Designing a minibinder for UPF0237 protein DIY07_08390

The target is UPF0237 protein DIY07_08390, or possibly one domain of it: MKAIITVVGKDSKGIVAGVSGKIAELGLNIDDISQTVLDDYFTMMTVVSSEDKKDFTVLRQELDVFGEKRGIKINIQSTAIFDAMHNL

Its site spans strands bearing both polar and hydrophobic side chains, along with neighbouring helices and loops.

The starting binder has 68 residues in three helices: SPRARRILRRIRRYSRRLRRFFARNGIDDPDEREGLLQVLADFIIAEASGTASPRLRRLFRRLQRAIQ

Folding the sequences together gives this model.
Amino acid sequence: MKAIITVVGKDSKGIVAGVSGKIAELGLNIDDISQTVLDDYFTMMTVVSSEDKKDFTVLRQELDVFGEKRGIKINIQSTAIFDAMHNL
Amino acid sequence: SPRARRILRRIRRYSRRLRRFFARNGIDDPDEREGLLQVLADFIIAEASGTASPRLRRLFRRLQRAIQ
């Protein structure tokens, strides 16, 4: 399985390390990271993968809880929809 | 800032296209819709800032092509 995790928040210190640790805890590999600062906001896009099948509802809920505790917005989106767009 | 306003206008324009794509293709799951809109916005920011990876550019080119 492959997905994109996006992060938006104001405090960039420790966010990359914290989110990366959570990704590892969820059993996901980090394949790619891109991060950007625009004005006062930090954004991060992370491509993740796993050989295992993962329940996106569980992953999304786990990331939502983690993000709420840290004051950041975290989203996960399967890359399978990009494959469907290609076939359309 | 003027740069941020230009980026936001581009985000709004592409977001409208993506929403039409959702309607045309019956993509109704709110979590999937919000996730794709977030990916679109973050990619536009990364592209404008020069920080988008080659892998992310390839994925987003598929999205851009589909929603035009």

All structures and outcomes here are computed, with binding judged from modelled interfaces rather than measured. Each mutant is made from and compared with the baseline, the best design so far. Mutations are always in the binder, and target residues are labelled as such.

What follows from R3->M, F43->R and A52->V, where F43 rests on target M45, and R3 and A52 graze target L38 and S34?

Prediction: The mutant underperforms badly in silico, with no reliable bound arrangement. A charge beside methionine may be costly, though no single mutation can be blamed.

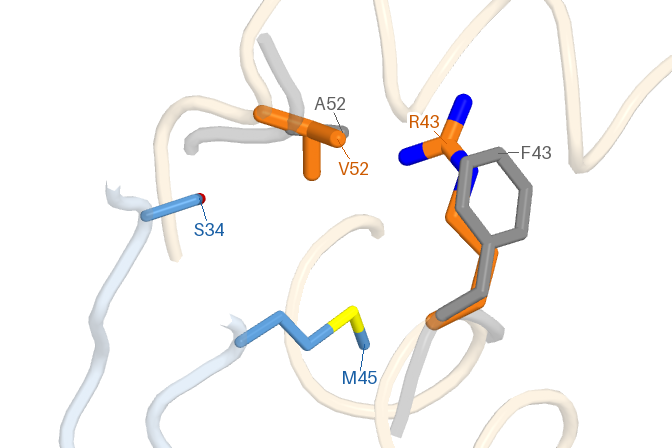
F43->R and A52->V near target M45 and S34, with old side chains gray, new ones orange and target residues blue. Dashes in these pictures mark polar contacts in a single prediction; a bond that most other predictions lack is treated as absent in the text.

What about I27->S and L63->R, where I27 brushes target I81 and L63 lies against target F82 and M85?

Prediction: The pair is expected to hurt, and the binder's placement becomes uncertain. Both put polar groups near hydrophobic partners, a plausible cause.

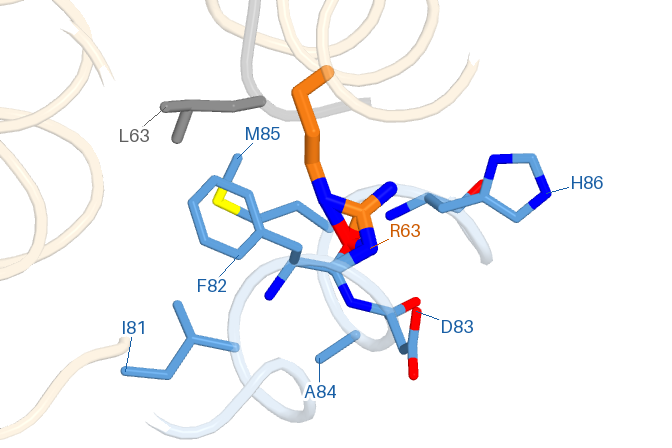
L63->R beside target F82 and M85.

E32 skims target Q77 and I81, and A66 meets target M85. How do E32->N and A66->S fare?

Prediction: Predicted binding is much weaker. No dependable complex emerges, and the old contacts hardly explain so large an effect.

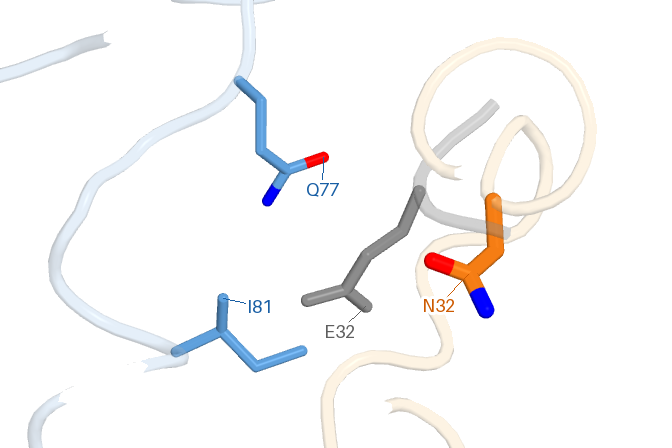
E32->N, overlaid on the earlier pose, near target Q77 and I81.

What do N25->H and A52->L do, given that N25 in the first helix only just reaches target L88, and loop residue A52 target S34?

Prediction: Predicted affinity increases, and both mutations enter the baseline. H25 settles against target L88, L52 lightly touches target S34 and M45, and binder Q38 gains contacts with target T6 and V8, including a hydrogen bond to the former's backbone. Larger side chains may seat the binder better, but their contributions cannot be separated.

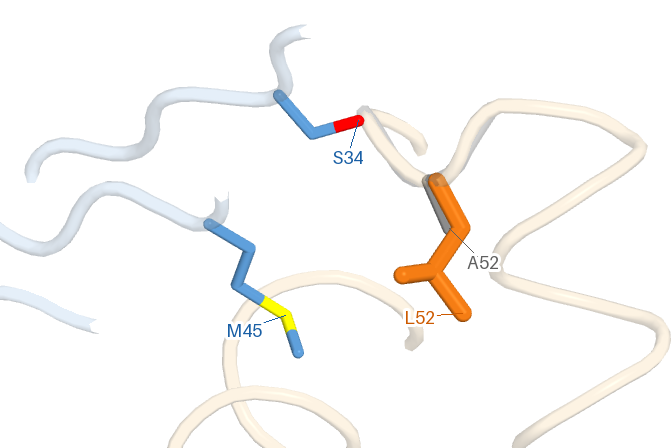
A52->L beside target S34 and M45.

L36 covers target Q77, I81 and F82, I45 meets target T36 and L38, and L52 grazes target S34 and M45. What comes of L36->Q, I45->L and L52->Y?

Prediction: They are expected to hurt greatly. The binder cannot be placed reliably, perhaps because its middle helix loses hydrophobic fit.

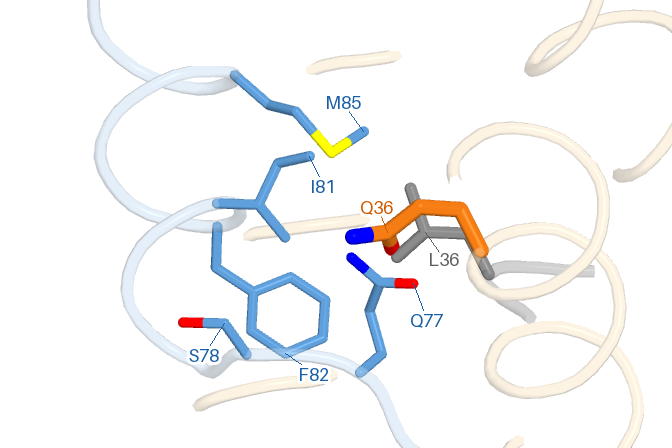
L36->Q near target Q77, I81 and F82.

How about F21->L, E32->Y and L59->I, where F21 contacts target M85 and L88, E32 skims target Q77 and I81, and L59 meets target I4 and F82?

Prediction: Computed affinity decreases sharply, leaving no trustworthy pose. Two of the swaps stay hydrophobic, so shape may matter, although the tyrosine could equally be responsible.

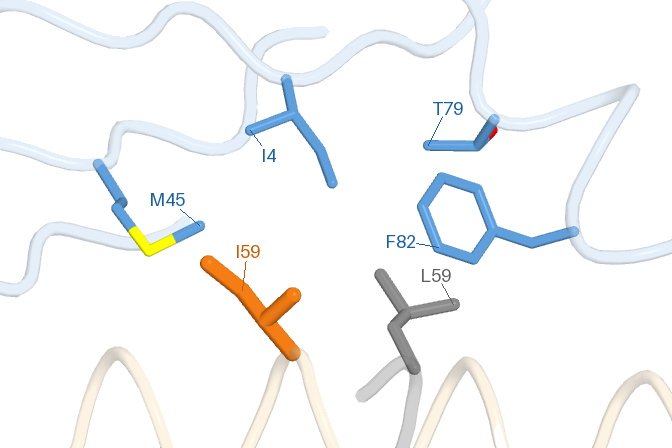
L59->I, overlaid on the earlier pose, near target I4 and F82.

F21 rests on target M85 and L88, D31 on target R60, and L56 on target M45 and V47. What happens with F21->Y, D31->E and L56->Y?

Prediction: Modelled binding is far weaker. Y21 loses target L88, although E31 forms a salt bridge with target R60 and Y56 hydrogen-bonds to the backbone of target D32, M45, T46 and V47. The new bonds may not repay the cost of burying polar groups.

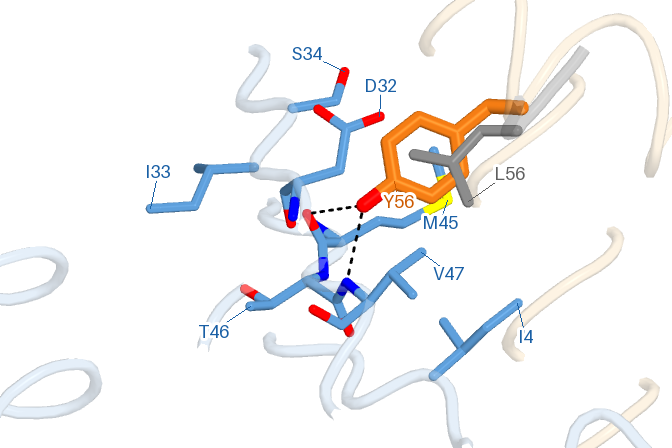
L56->Y among target D32, S34, M45 and V47.

Does L8->F matter, when L8 in the first helix has no consistent target contact?

Prediction: This mutant outperforms the baseline in silico and replaces it. F8 reaches target L38, suggesting that the larger ring covers hydrophobic surface that leucine leaves open.

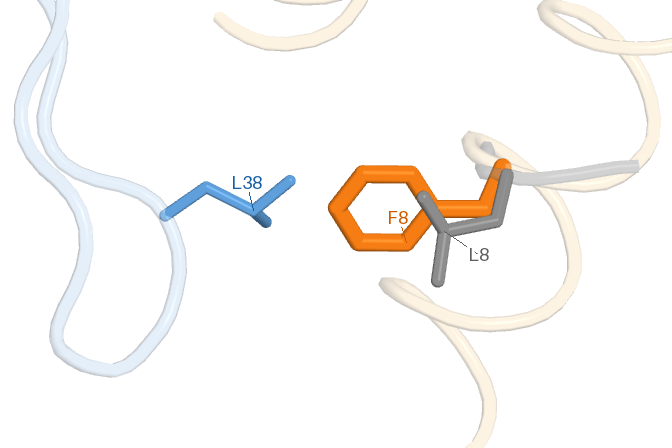
L8->F beside target L38.

What does I45->S do where the middle helix presses on target T36 and L38?

Prediction: Predicted affinity decreases. Serine scarcely reaches either residue, and binder S1 loses its hydrogen bond to target D39. The position probably needs isoleucine's nonpolar bulk.

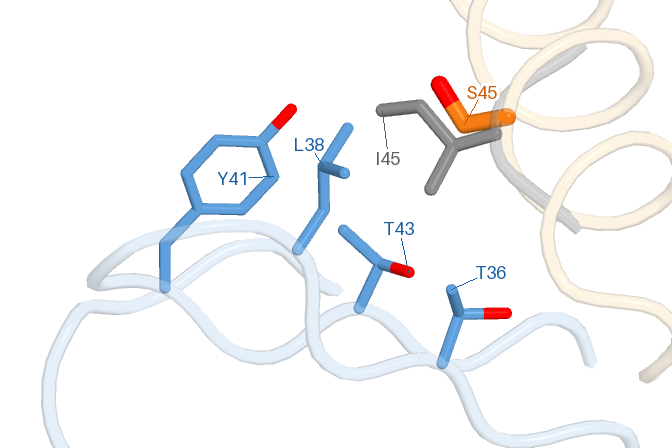
I45->S near target T36 and L38.

E32 brushes target Q77 and I81, I45 contacts target T36 and L38, and L56 covers target M45 and V47. What of E32->L, I45->K and L56->S?

Prediction: The combination is expected to hurt severely. L32 meets target I81, but K45 keeps only target L38, and both S56 and binder D42 lose target M45. Poorer hydrophobic coverage of the strands likely outweighs the gain.

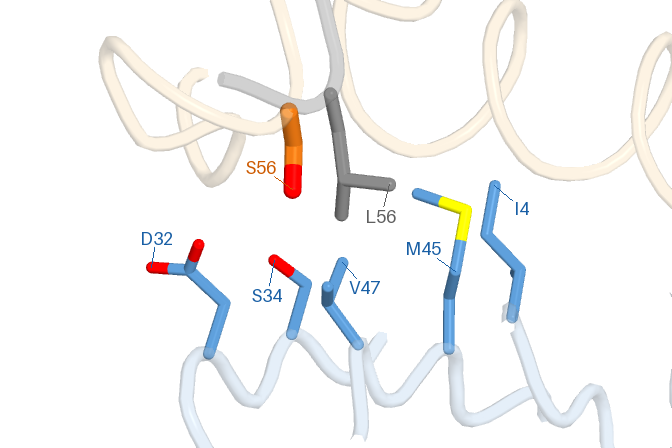
L56->S near target D32, M45 and V47.

G35 has a backbone hydrogen bond to target N75, and R62 a salt bridge to target D83. How do G35->Y and R62->W compare?

Prediction: They underperform heavily in silico, with no credible docking. A ring replacing glycine may crowd the interface, while tryptophan cannot keep the charge pairing.

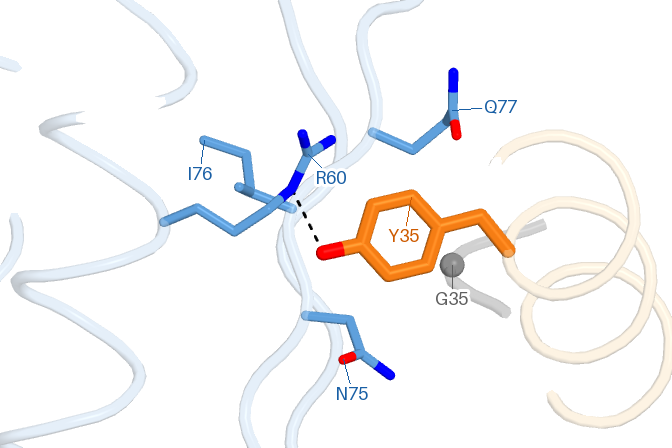
G35->Y near target R60, N75 and Q77.

What results from H25->W, D42->Y and I45->T, where H25 meets target L88, D42 target T6, T43 and M45, and I45 target T36 and L38?

Prediction: Modelled affinity decreases steeply. W25 keeps its partner and Y42 adds target V8, but T45 loses target T36, and binder I7 loses target L38. A bulky central tyrosine might displace its neighbours, and threonine offers less nonpolar surface.

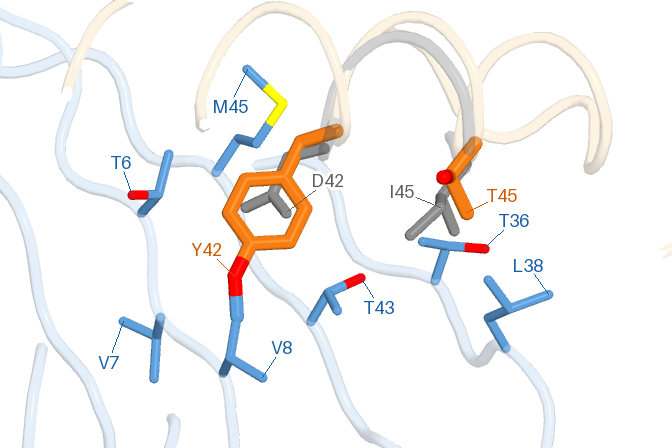
D42->Y and I45->T near target T6, V8, T36 and L38.

I7 leans on target L38, while L52 skims target S34 and M45. What if I7->L accompanies the reversal L52->A?

Prediction: Computed binding is much weaker. L7 and binder F8 both lose target L38, and A52 grazes only target S34. Isoleucine's branching may position the first helix, though the smaller loop residue could also contribute.

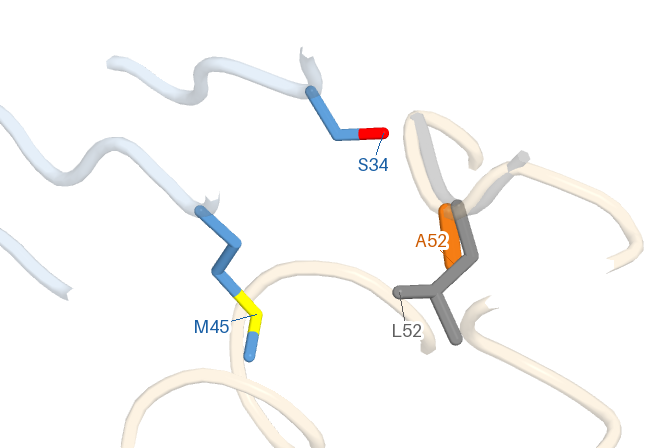
L52->A beside target S34 and M45.

What is the effect of S1->T, where the terminal serine hydrogen-bonds to target D39?

Prediction: It is expected to hurt. T1 loses that bond, although binder Q38 gains one to the backbone of target K73. The extra methyl group may hinder the hydroxyl's approach.

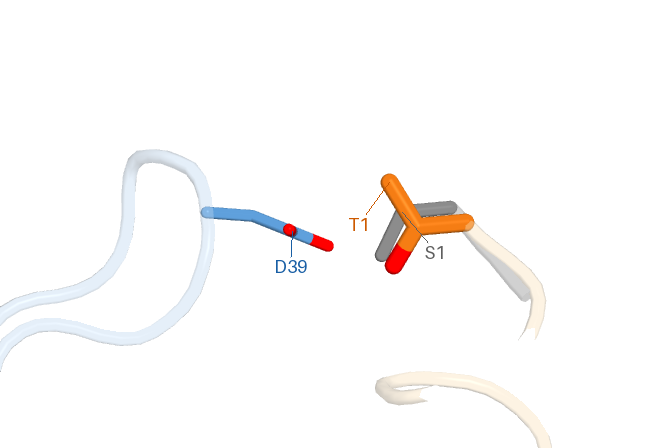
S1->T beside target D39.

L36 lies against target Q77, I81 and F82, and F43 against target M45 and F82. How do L36->R and F43->N turn out?

Prediction: The mutant greatly underperforms in silico, and its position is unresolved. Charged and polar replacements probably suit this largely oily surface poorly.

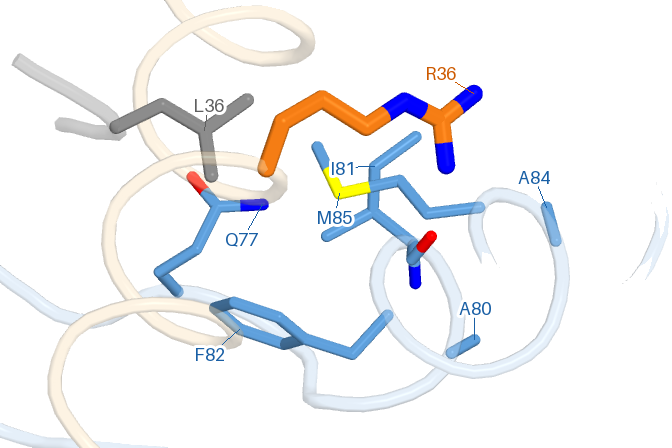
L36->R, overlaid on the earlier pose, near target Q77, I81 and F82.

What about the loop mutations I27->S and L52->F, where I27 lightly touches target I81, and L52 target S34 and M45?

Prediction: Predicted affinity decreases markedly. Neither new residue holds a contact, and binder S53 loses its backbone hydrogen bond to target S34. Contacts shift elsewhere too, suggesting that the loops influence how the helices sit.

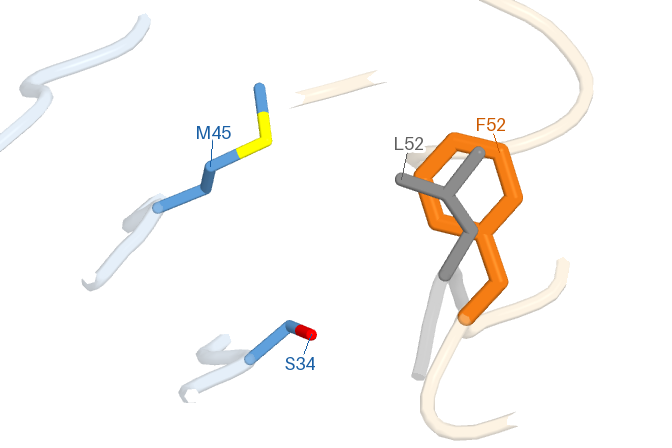
L52->F near target S34 and M45.

What does L63->K do where the third helix meets target F82 and M85?

Prediction: Predicted binding is far weaker. K63 merely grazes target M85, and binder F43 loses target F82 amid other rearrangements. This hydrophobic patch seems to disfavor positive charge, consistent with the earlier mutant containing L63->R.

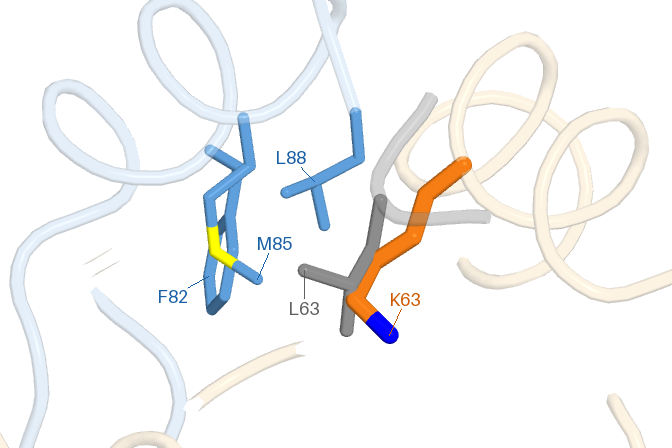
L63->K near target F82, M85 and L88.

V39 touches target T6, D42 sits on target T6, T43 and M45, and R62 pairs with target D83. What follows from V39->L, D42->V and R62->I?

Prediction: Predicted binding is much stronger, and all three join the baseline. L39 spans target I4, T6, Q77 and F82, V42 keeps aspartate's partners, and I62 trades the salt bridge for target F82, M85 and H86. Binder Q38 gains hydrogen bonds to target K73 and N75, while binder G35 and S53 lose backbone ones. Broader nonpolar contact and removal of a partly buried charge are plausible reasons, with the credit undivided.

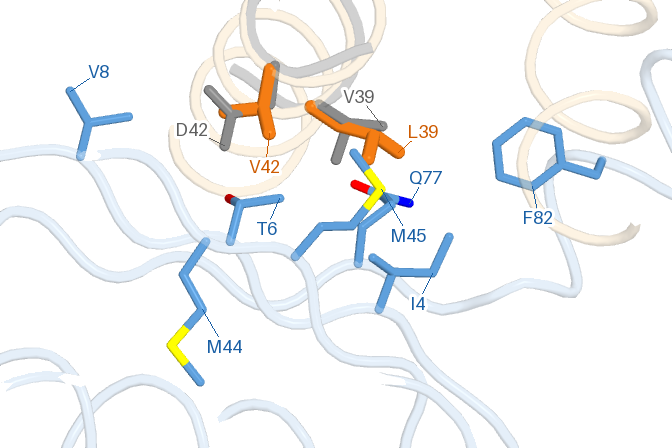
D42->V and V39->L near target I4, T6, M45 and F82.

The best design overall carries L8->F, N25->H, V39->L, D42->V, A52->L and R62->I. It far outperforms the start in silico and has a confidently modelled interface: SPRARRIFRRIRRYSRRLRRFFARHGIDDPDEREGLLQLLAVFIIAEASGTLSPRLRRLFRILQRAIQ

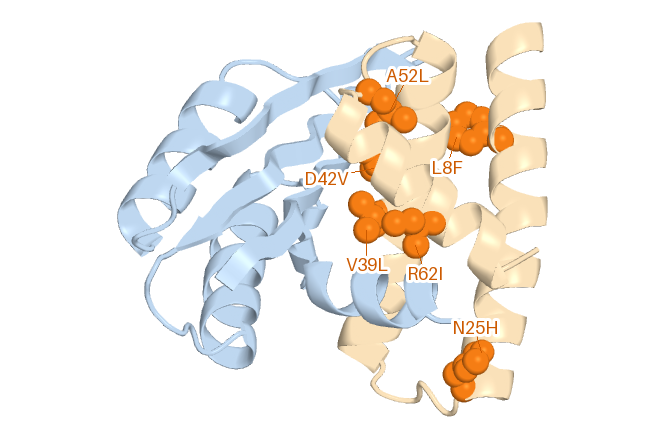
The final complex, with the target pale blue, the binder pale orange and side chains changed from the start as orange spheres.

What does this target want from a binder? The predictions favor hydrophobic coverage of its strands: binder I7, aromatic F8 and I45 around target L38, and binder L39, V42, F43 and L56 across target T6, M45 and V47. They also favor nonpolar side chains at binder positions 21, 36, 59, 62 and 63, facing target I81, F82 and M85, with binder H25 against target L88. Among polar contacts, the favored design has binder S1 hydrogen-bonding to target D39, and binder Q38 to target T6, K73 and N75.

Single mutations support binder S1, F8, I45 and L63, while the other preferences rest on combined changes or modelled contacts. The predictions argue against putting charged or small polar residues on the hydrophobic patches and, less certainly, against large aromatic rings at binder positions 35, 42, 52 and 56.